A glutamate on a strand, its charge set beside a patch of leucine, isoleucine and valine, marked the site on the negative regulator GrlR that this nanobody was modelled against. All the structures and binding outcomes here came from computation, and none was measured.

Target sequence: MHEVKMRDGIYFVKFKSTIQDFGEGTVVVKDGVVNGGDYGFTYRGRVENNLLKLNAKQHDRNVVSVFGDISDYELILEVKPTDTGYDLVGNTEAIPGVVIQVKAKFIGDQLA

Starting nanobody: QVQLQESGGGSVQAGGSLTLSCAASGYTDGIVNMGWFRQAPGKENEGVAAIYISRGSLTYADSVKGRFTISRDNAKDTVYLRMNSLKPEDTAIYYCASVDLPSFDSDMKIYWGQGTQVTVSS

In silico complex, binder last:
């Protein structure tokens, strides 16, 4: 049994859902902790037991989530390694029945 | 292809109960999520309850928490929605949905049932 640890570094992330594709951003991973954002949302989360629990919180009131006027929500994502980073798949309690897919591409080491 | 067959809808008085079922058939190996959406007259389609299959995670809309229970029969690719303490605002067409994702890098596909009417009278 192997636990997936996300490699420390800087990632470009693309978000897709069963409703529609909805965003791109940048996150930094350090010791299983994920921090980052895009032009509308801040992302903060932690990887444990092959799951990423990722909070998304609106920082720009002019940017509406694809889930409507939800400004603070949590994604629960399974993590799987790829050649260029990680693929993640899961859901959110914010919208029952929606599946979320995230493609994370490693784009560099962070400053030590 | 995935095909979904719903049953169990009908009319009931407020406070009553109904159980919906949804059987998936066809090429079901890639189903990662099954659940229920509903559309009330004049309203947008909304998620009601769902099971994310690999971890058995359940999600519910706030409006149904404590009243509705989703469950799955692993042997038959069938999900159930047990609806208790029904209210007139639960009146809607209920749609079963499944999400097919054979691998993490695949394109997601969503399949819908035909819908079943639930009517709750006061």
């Amino acid at each position: 049994m192997h636990e997936v640890k996300m490699r420390d570094g800087i990632y470009f992330v693309k978000f897709k859902s069963t409703i529609q594709d909805f965003g791109e951003g940048t996150v930094v991973v350090k010791d299983g902790v994920v921090n980052g954002g895009d032009y509308g949302f801040t992302y903060r989360g932690r990887v444990e037991n092959n799951l990423l629990k990722l909070n998304a919180k609106q920082h720009d009131r002019n940017v509406v989530s694809v889930f409507g006027d939800i400004s603070d929500y949590e994604l629960i994502l399974e993590v799987k390694p790829t050649d260029t980073g990680y693929d993640l798949v899961g859901n959110t309690e914010a919208i029952p029945g929606v599946v979320i897919q995230v493609k994370a591409k490693f784009i560099g080491d962070q400053l030590a | 292809q995935v095909q979904l067959q719903e049953s169990g809808g009908g009319s009931v008085q407020a406070g009553g109960s109904l159980t919906l079922s949804c059987a998936a058939s066809g090429y079901t190996d890639g189903i990662v999520n099954m659940g229920w959406f509903r559309q009330a007259p004049g309203k947008e389609n909304e998620g009601v309850a769902a099971i994310y299959i690999s971890r058995g995670s359940l999600t519910y809309a706030d409006s149904v928490k404590g009243r509705f229970t989703i469950s799955r029969d692993n042997a038959k690719d069938t999900v159930y929605l047990r609806m208790n303490s029904l209210k007139p605002e639960d009146t809607a067409i209920y749609y079963c949905a499944s999400v097919d994702l054979p691998s993490f890098d695949s394109d997601m596909k969503i399949y819908w049932g035909q819908g079943t009417q639930v009517t709750v009278s006061s």

Numbering runs sequentially along each chain, not by an antibody scheme. The glutamate was GrlR's Glu78, and the binder's CDR2 initially met it with Tyr52, Ser54 and Arg55. From CDR3, Phe104 lay across target residues Asp87 to Val89, while Met108 reached the target's Lys16 to Thr18. Each design was made from the best one so far, the reference, and compared with it.

The first design changed arginine 55 to asparagine and serine 57 to glycine in CDR2, and leucine 101 to threonine in CDR3, and computed binding went down. Arg55 had rested on the target's Leu51 and Glu78, whereas Asn55 only grazed Leu51 and Ile76. Thr101 gave up the leucine's contact with target Val89, and the binder's Tyr52 lost its hydrogen bond to Glu78. The smaller side chains probably left the strands less well covered.

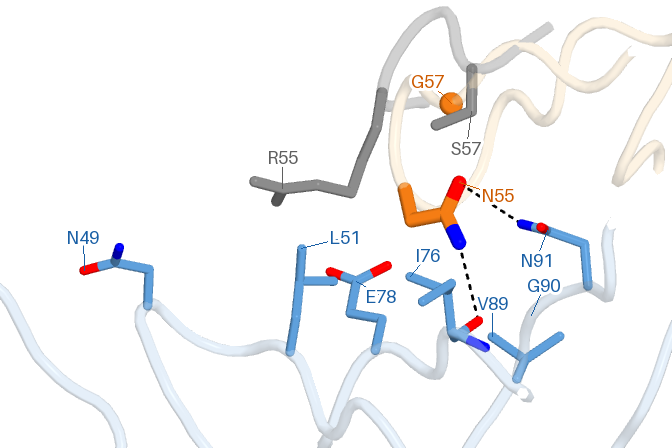
Arginine 55 to asparagine and serine 57 to glycine near target Leu51, Ile76 and Glu78, with old side chains gray, new ones orange and target residues blue. These views use one predicted model apiece and draw its polar contacts as dashes; the discussion ignores those that don't recur across predictions.

Threonine 59 to valine, in CDR2, came out ahead in the prediction and became the reference. Both side chains lay against Glu93 and Pro96 in a target loop, so a methyl may simply have suited the proline's nonpolar ring better than a hydroxyl did. In this new reference the binder's Tyr52 also sat differently, nearer that loop.

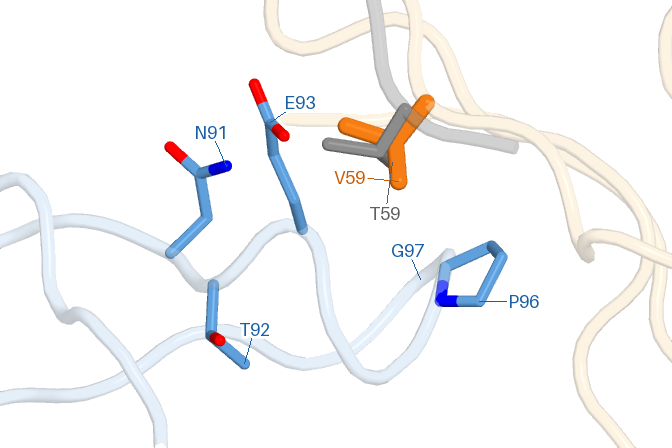
Threonine 59 to valine beside the target's Glu93 and Pro96.

With tyrosine 52 to methionine, also in CDR2, the design ranked far worse. The tyrosine had touched the target's Asn91, Gly97 and Val98, hydrogen bonding to the backbone of the latter two. Methionine, lacking the hydroxyl, lay instead on target Ile76 and Glu78, and the whole binder shifted. The tyrosine seemed to have been holding this particular pose.

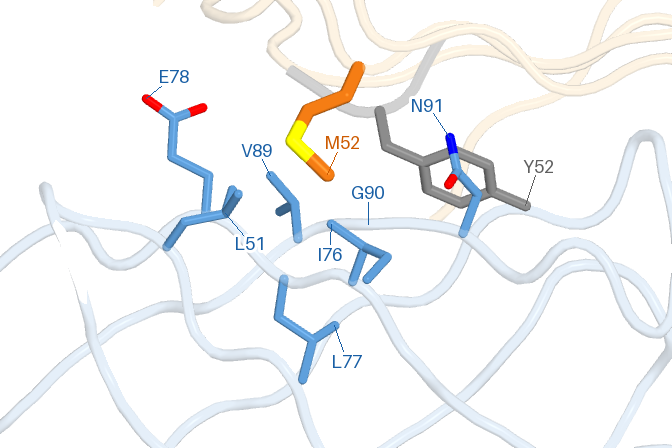
Tyrosine 52 to methionine near target Ile76, Glu78 and Asn91, with the old binder laid onto the new pose.

Serine 57 to tyrosine had a strongly negative predicted effect. Neither residue kept a steady contact with GrlR, yet the pose moved, and the binder's Ala50, Arg55 and Val99 came off the target's Pro96, Leu51 and Thr18, respectively. The local contacts did not explain the movement.

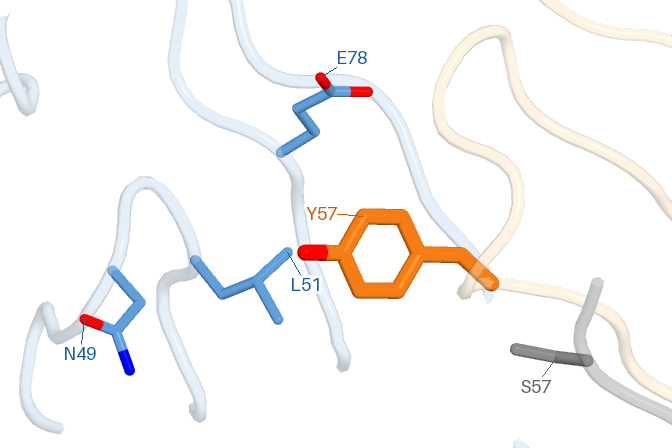
Serine 57 to tyrosine with the target's Asn49, Leu51 and Glu78.

Computed binding went down with arginine 55 to serine. The serine still touched target Leu51 but lacked the arginine's hydrogen bond to Asn91. CDR3 gained a salt bridge to the target's Lys103 while losing contacts with Val89, Glu78 and Gln101, so the cost may have been spread across the interface.

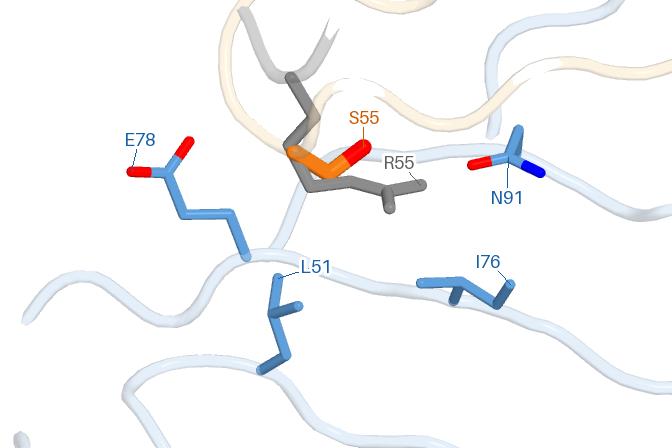
Arginine 55 to serine among target Leu51, Glu78 and Asn91.

The next design combined asparagine 33 to glutamine, in CDR1, with tyrosine 52 to methionine and arginine 55 to serine. It ranked better, and all three edits were carried forward. Gln33, one methylene longer, kept the hydrogen bond to the target's Gly97 backbone, added one to Asn91 and leaned on target Val99. Met52 lay along the target strand from Val89 to Asn91, and Ser55 now hydrogen bonded to Glu78 through both backbone and side chain. Two of these edits had fallen behind singly, which suggested that they depended on each other or on the glutamine.

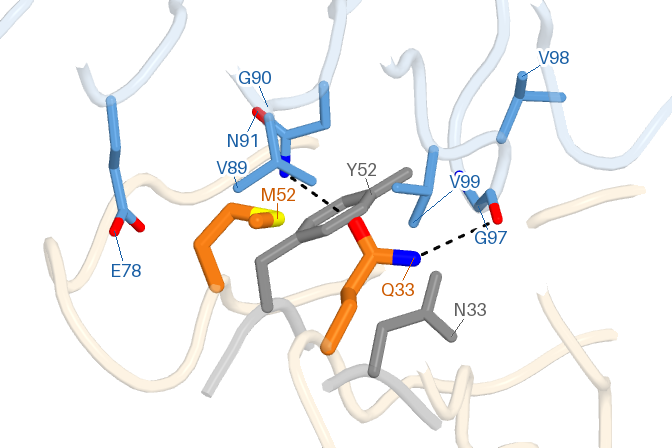
Tyrosine 52 to methionine and asparagine 33 to glutamine around target Val89, Asn91 and Gly97.

Glutamine 33 to phenylalanine, valine 59 to threonine and, in CDR3, methionine 108 to isoleucine together came out far behind in the prediction. The binder could not be placed reliably, so there were no new contacts to read. Phenylalanine could not have supplied the glutamine's side-chain hydrogen bonds, and branched isoleucine may have fitted poorly where methionine had stretched over the target's Ser17, Thr18, Val99 and Gln101.

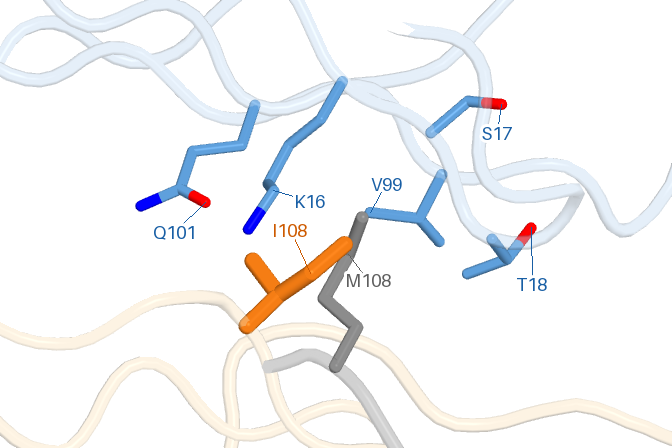
Methionine 108 to isoleucine beside target Ser17, Thr18, Val99 and Gln101.

Alanine 50 to leucine and serine 54 to tryptophan in CDR2, with phenylalanine 104 to tryptophan in CDR3, sent computed binding sharply down. No dependable pose emerged. In the reference, Ala50 had skimmed target Gly97, Ser54 had hydrogen bonded to Glu78, and Phe104 had covered the target's Asp87 to Val89 and Gln101. All three edits added bulk, making crowding a plausible cause.

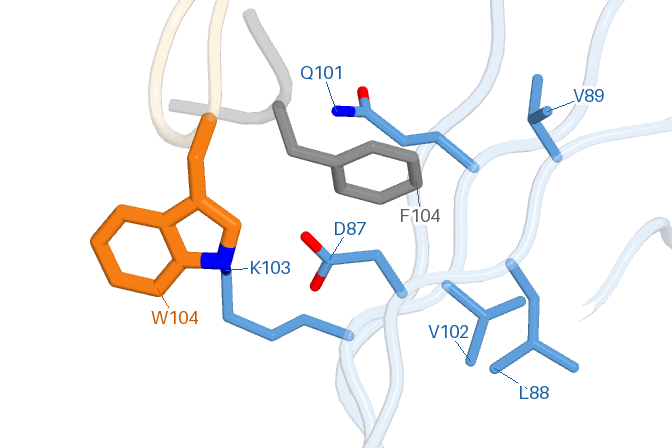
Phenylalanine 104 to tryptophan near target Asp87, Val89 and Gln101, with the variant laid onto the earlier design's pose.

A design carrying serine 57 to methionine, leucine 101 to tyrosine and methionine 108 to serine ranked far worse. Its placement on GrlR was uncertain. Ser57 had hydrogen bonded to target Asn91, while Leu101 and Met108 had both rested on target Gln101. Serine was probably too short to replace the methionine's broad contact, though the three effects could not be separated.

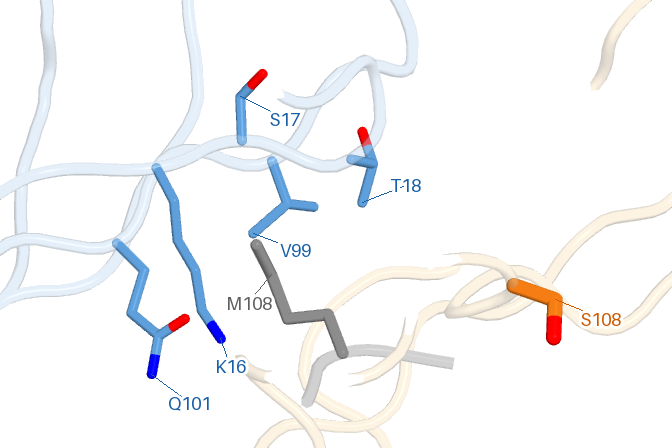
Methionine 108 to serine near target Thr18, Val99 and Gln101, with the variant laid onto the earlier design's pose.

For methionine 52 to phenylalanine, the predicted effect was large and negative. The ring kept the target's Val89 and Gly90 but lost Asn91, and the binder's Ser55 came away from Glu78, losing packing as well as hydrogen bonds. A rigid ring apparently could not settle where the flexible chain had without disturbing the neighbouring loop residues.

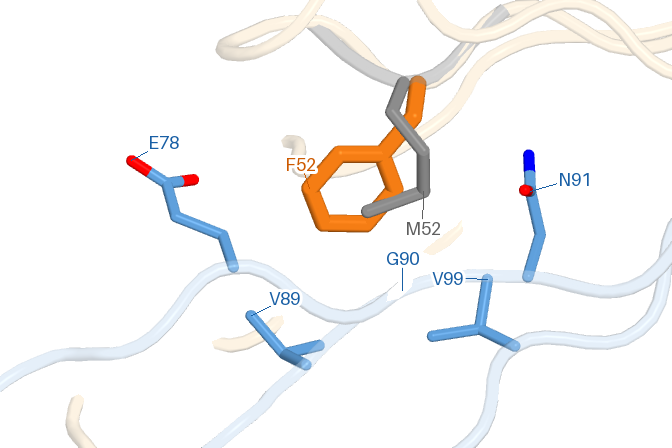
Methionine 52 to phenylalanine with target Glu78, Val89, Gly90 and Asn91.

Glutamine 33 to arginine, valine 59 to threonine and phenylalanine 104 to proline left the design far behind in the prediction. There was no trustworthy pose to inspect. Proline has neither an aromatic ring nor a backbone NH, so it may have undone Phe104's packing and backbone hydrogen bond with target Gln101. The other edits altered two residues that had touched target Asn91.

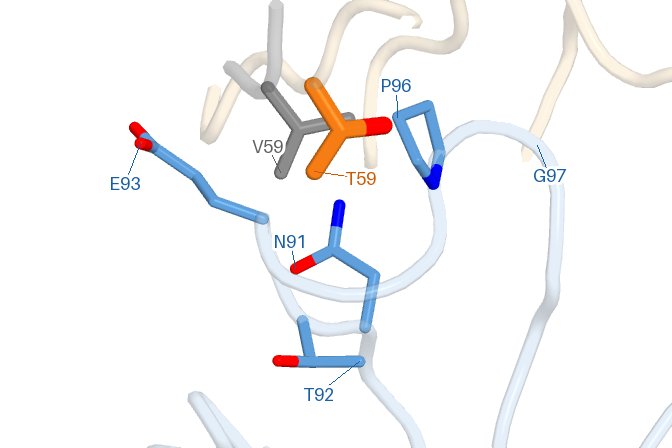
Valine 59 to threonine beside target Asn91, Thr92, Glu93 and Pro96.

Three CDR2 edits, alanine 50 to valine, serine 57 to glutamate and valine 59 to phenylalanine, brought computed binding down steeply. Val50 pressed more closely on target Gly97. Glu57 traded the serine's hydrogen bond to target Asn91 for a place against Leu51 and Ile76, and Phe59 gained target Ile76 but left Pro96. A carboxylate against hydrophobic side chains was one likely liability.

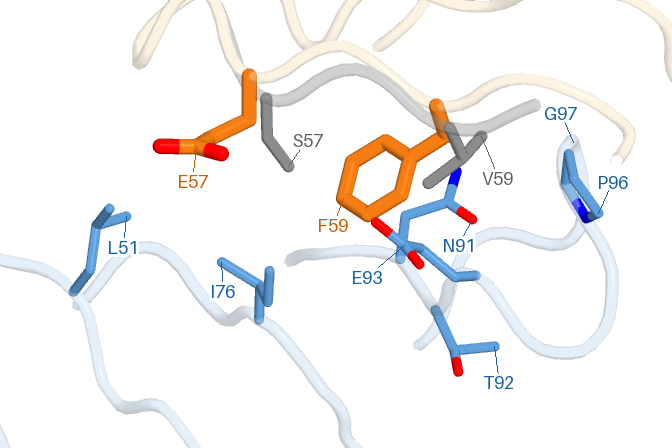
Valine 59 to phenylalanine and serine 57 to glutamate near target Leu51, Ile76, Glu93 and Pro96.

Serine 54 to glycine, with phenylalanine 104 to methionine and aspartate 107 to glutamine in CDR3, ranked about level, and the reference stayed. The binder lost Ser54's hydrogen bond to target Glu78 and Asp107's salt bridge to target Lys16. Met104 covered less than the ring had, resting on the target's Asp87, but made backbone hydrogen bonds to both Gln101 and Lys103. Either that compensated, or the lost contacts were worth little.

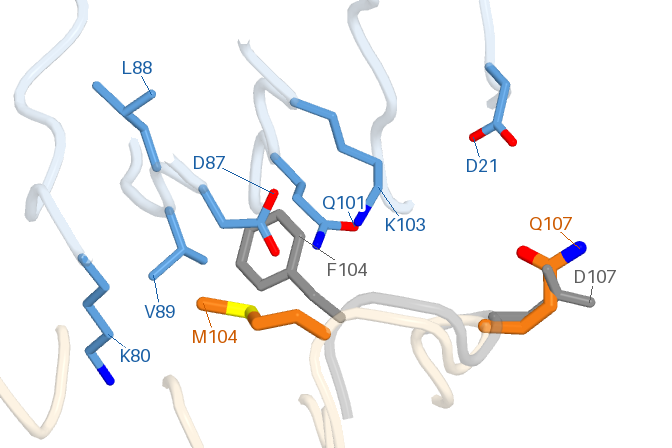
Phenylalanine 104 to methionine and aspartate 107 to glutamine with target Asp87, Gln101 and Lys103.

The prediction put methionine 52 to glutamine, phenylalanine 104 to isoleucine and aspartate 105 to glutamine, taken together, far behind. Gln52 hydrogen bonded to the target's Val89 backbone but packed only against Gly90, and the binder's Ser55 again left Glu78. In CDR3, Ile104 lay on target Thr82 and Asp87, away from Gln101, and neutral Gln105 lost the salt bridge to target Lys103. Both loops seemed to have loosened.

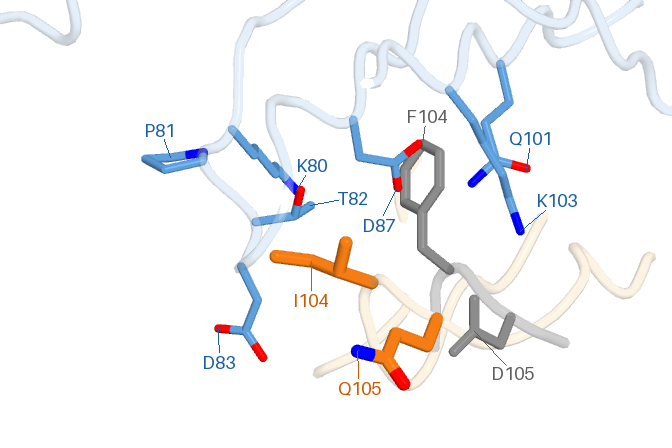
Phenylalanine 104 to isoleucine and aspartate 105 to glutamine near target Thr82, Asp87 and Lys103.

Serine 57 to proline left computed binding essentially unchanged and was not kept. Proline leaned on the target's Ile76 and held Asn91 through a backbone hydrogen bond, while the binder's Ser55 lost both hydrogen bonds to Glu78. The new nonpolar contact may have offset that loss.

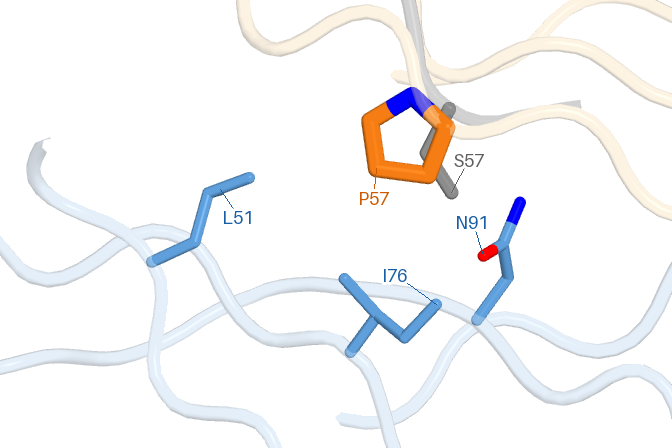
Serine 57 to proline beside target Leu51, Ile76 and Asn91.

Methionine 52 to leucine, serine 57 to tyrosine and leucine 58 to isoleucine, all in CDR2, had a positive predicted effect, and this design became the reference. Leu52 fitted against the target's Glu78, Gly90 and Asn91, leaving Val89 to the binder's Val32. Tyr57 exchanged the hydrogen bond to target Asn91 for packing on Ile76, a suitable partner for its ring. Ile58 made no lasting contact, where leucine had brushed target Glu93. No single edit could take the credit, but Tyr57, so costly earlier, was accommodated among these new neighbours.

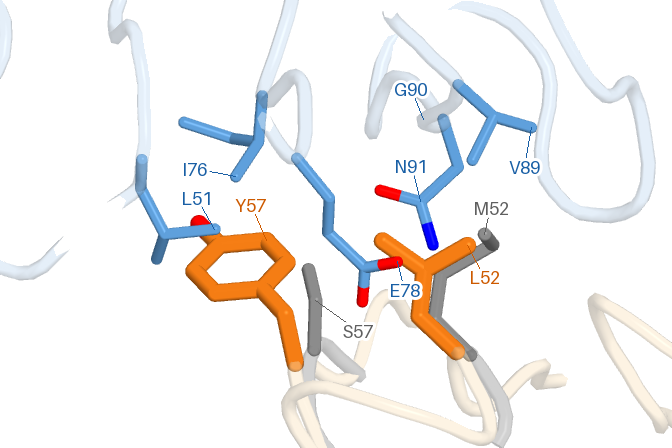
Methionine 52 to leucine and serine 57 to tyrosine with target Ile76, Glu78, Gly90 and Asn91.

With leucine 52 to valine, phenylalanine 104 to arginine and methionine 108 to leucine, the design ranked far worse. Its pose was too uncertain to interpret. Valine may have been too short to span target Glu78 and Asn91, and arginine brought a charge where the ring had lain on target Asp87, Leu88 and Gln101. Leucine also lacked the reach that Met108 had used.

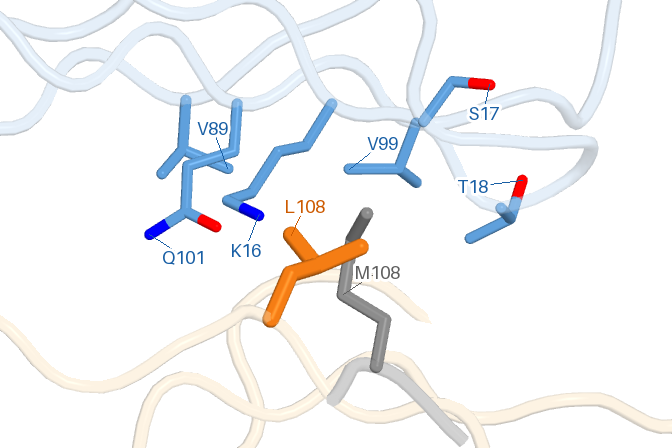
Methionine 108 to leucine near target Ser17, Thr18, Val99 and Gln101.

Isoleucine 110 to glutamate, in CDR3, came out even in the prediction, so the reference stood. Both side chains rested on the target's Thr18, suggesting a position exposed enough to tolerate a charge.

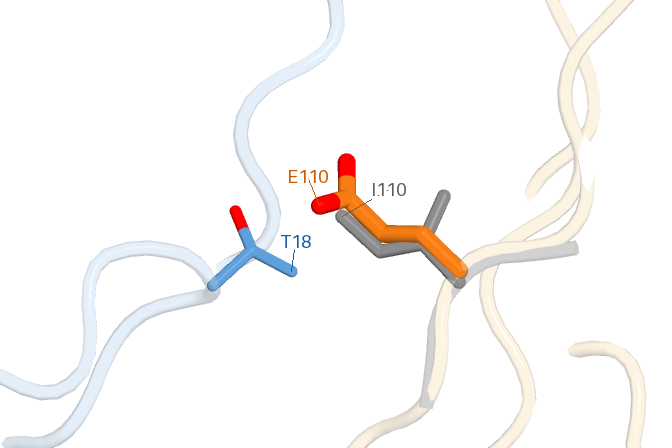
Isoleucine 110 to glutamate beside target Thr18.

The predicted effect of isoleucine 110 to tyrosine was also neutral, and the edit was not carried forward. Tyrosine kept the packing on target Thr18 and added hydrogen bonds to it and to the Gly97 backbone. Meanwhile the binder's Phe104 slid from target Leu88 and Gln101 toward Thr82, perhaps cancelling the gain.

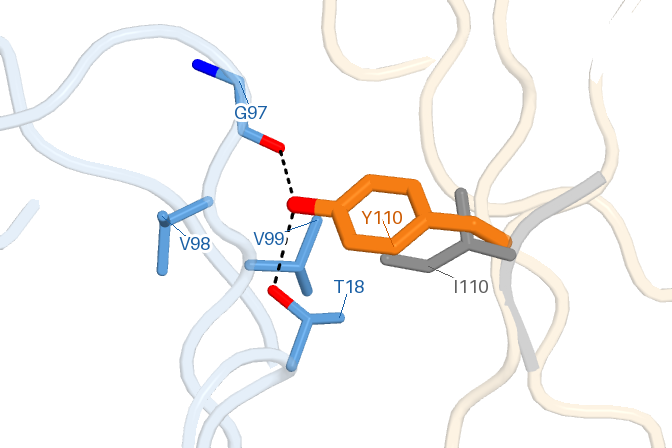
Isoleucine 110 to tyrosine with target Thr18, Gly97, Val98 and Val99.

The best design overall was the reference carrying Gln33, Leu52, Ser55, Tyr57, Ile58 and Val59. It ranked far better than the start, and its interface was predicted with confidence.

Final sequence: QVQLQESGGGSVQAGGSLTLSCAASGYTDGIVQMGWFRQAPGKENEGVAAILISSGYIVYADSVKGRFTISRDNAKDTVYLRMNSLKPEDTAIYYCASVDLPSFDSDMKIYWGQGTQVTVSS

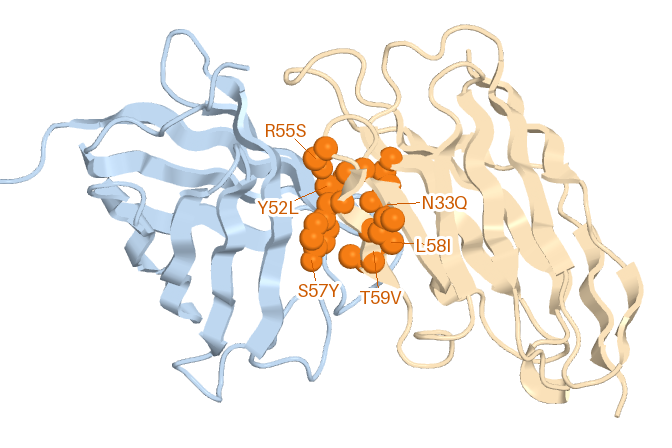
The whole final complex, with the target pale blue, the binder pale orange and side chains that differ from the start as orange spheres.

What the predictions favored on GrlR was a CDR1 and CDR2 whose residues fitted as a set. On the binder, that meant glutamine at 33 to bridge target Asn91 and Gly97, leucine or methionine at 52 to lie over target Gly90, and a small hydroxyl side chain at 55 to meet Glu78. Tyrosine at 57 covered target Ile76, and valine at 59 sat against target Pro96. Only the valine was shown to help alone; Met52, Ser55 and Tyr57 each ranked worse singly and came out ahead only in combination.

In CDR3 the predictions favored keeping the starting residues: Phe104 against target Asp87 and Gln101, Asp105 paired with target Lys103, and Met108 across target Thr18 and Val99, although these were only ever edited alongside other positions. Binder position 110 was permissive, and Gly54, Met104 and Gln107 were tolerated together. The things to avoid were phenylalanine at 52 and combinations that crowded positions 50 and 54, laid a charge on the target's Leu51 and Ile76, or replaced the binder's Gln33 or Met108.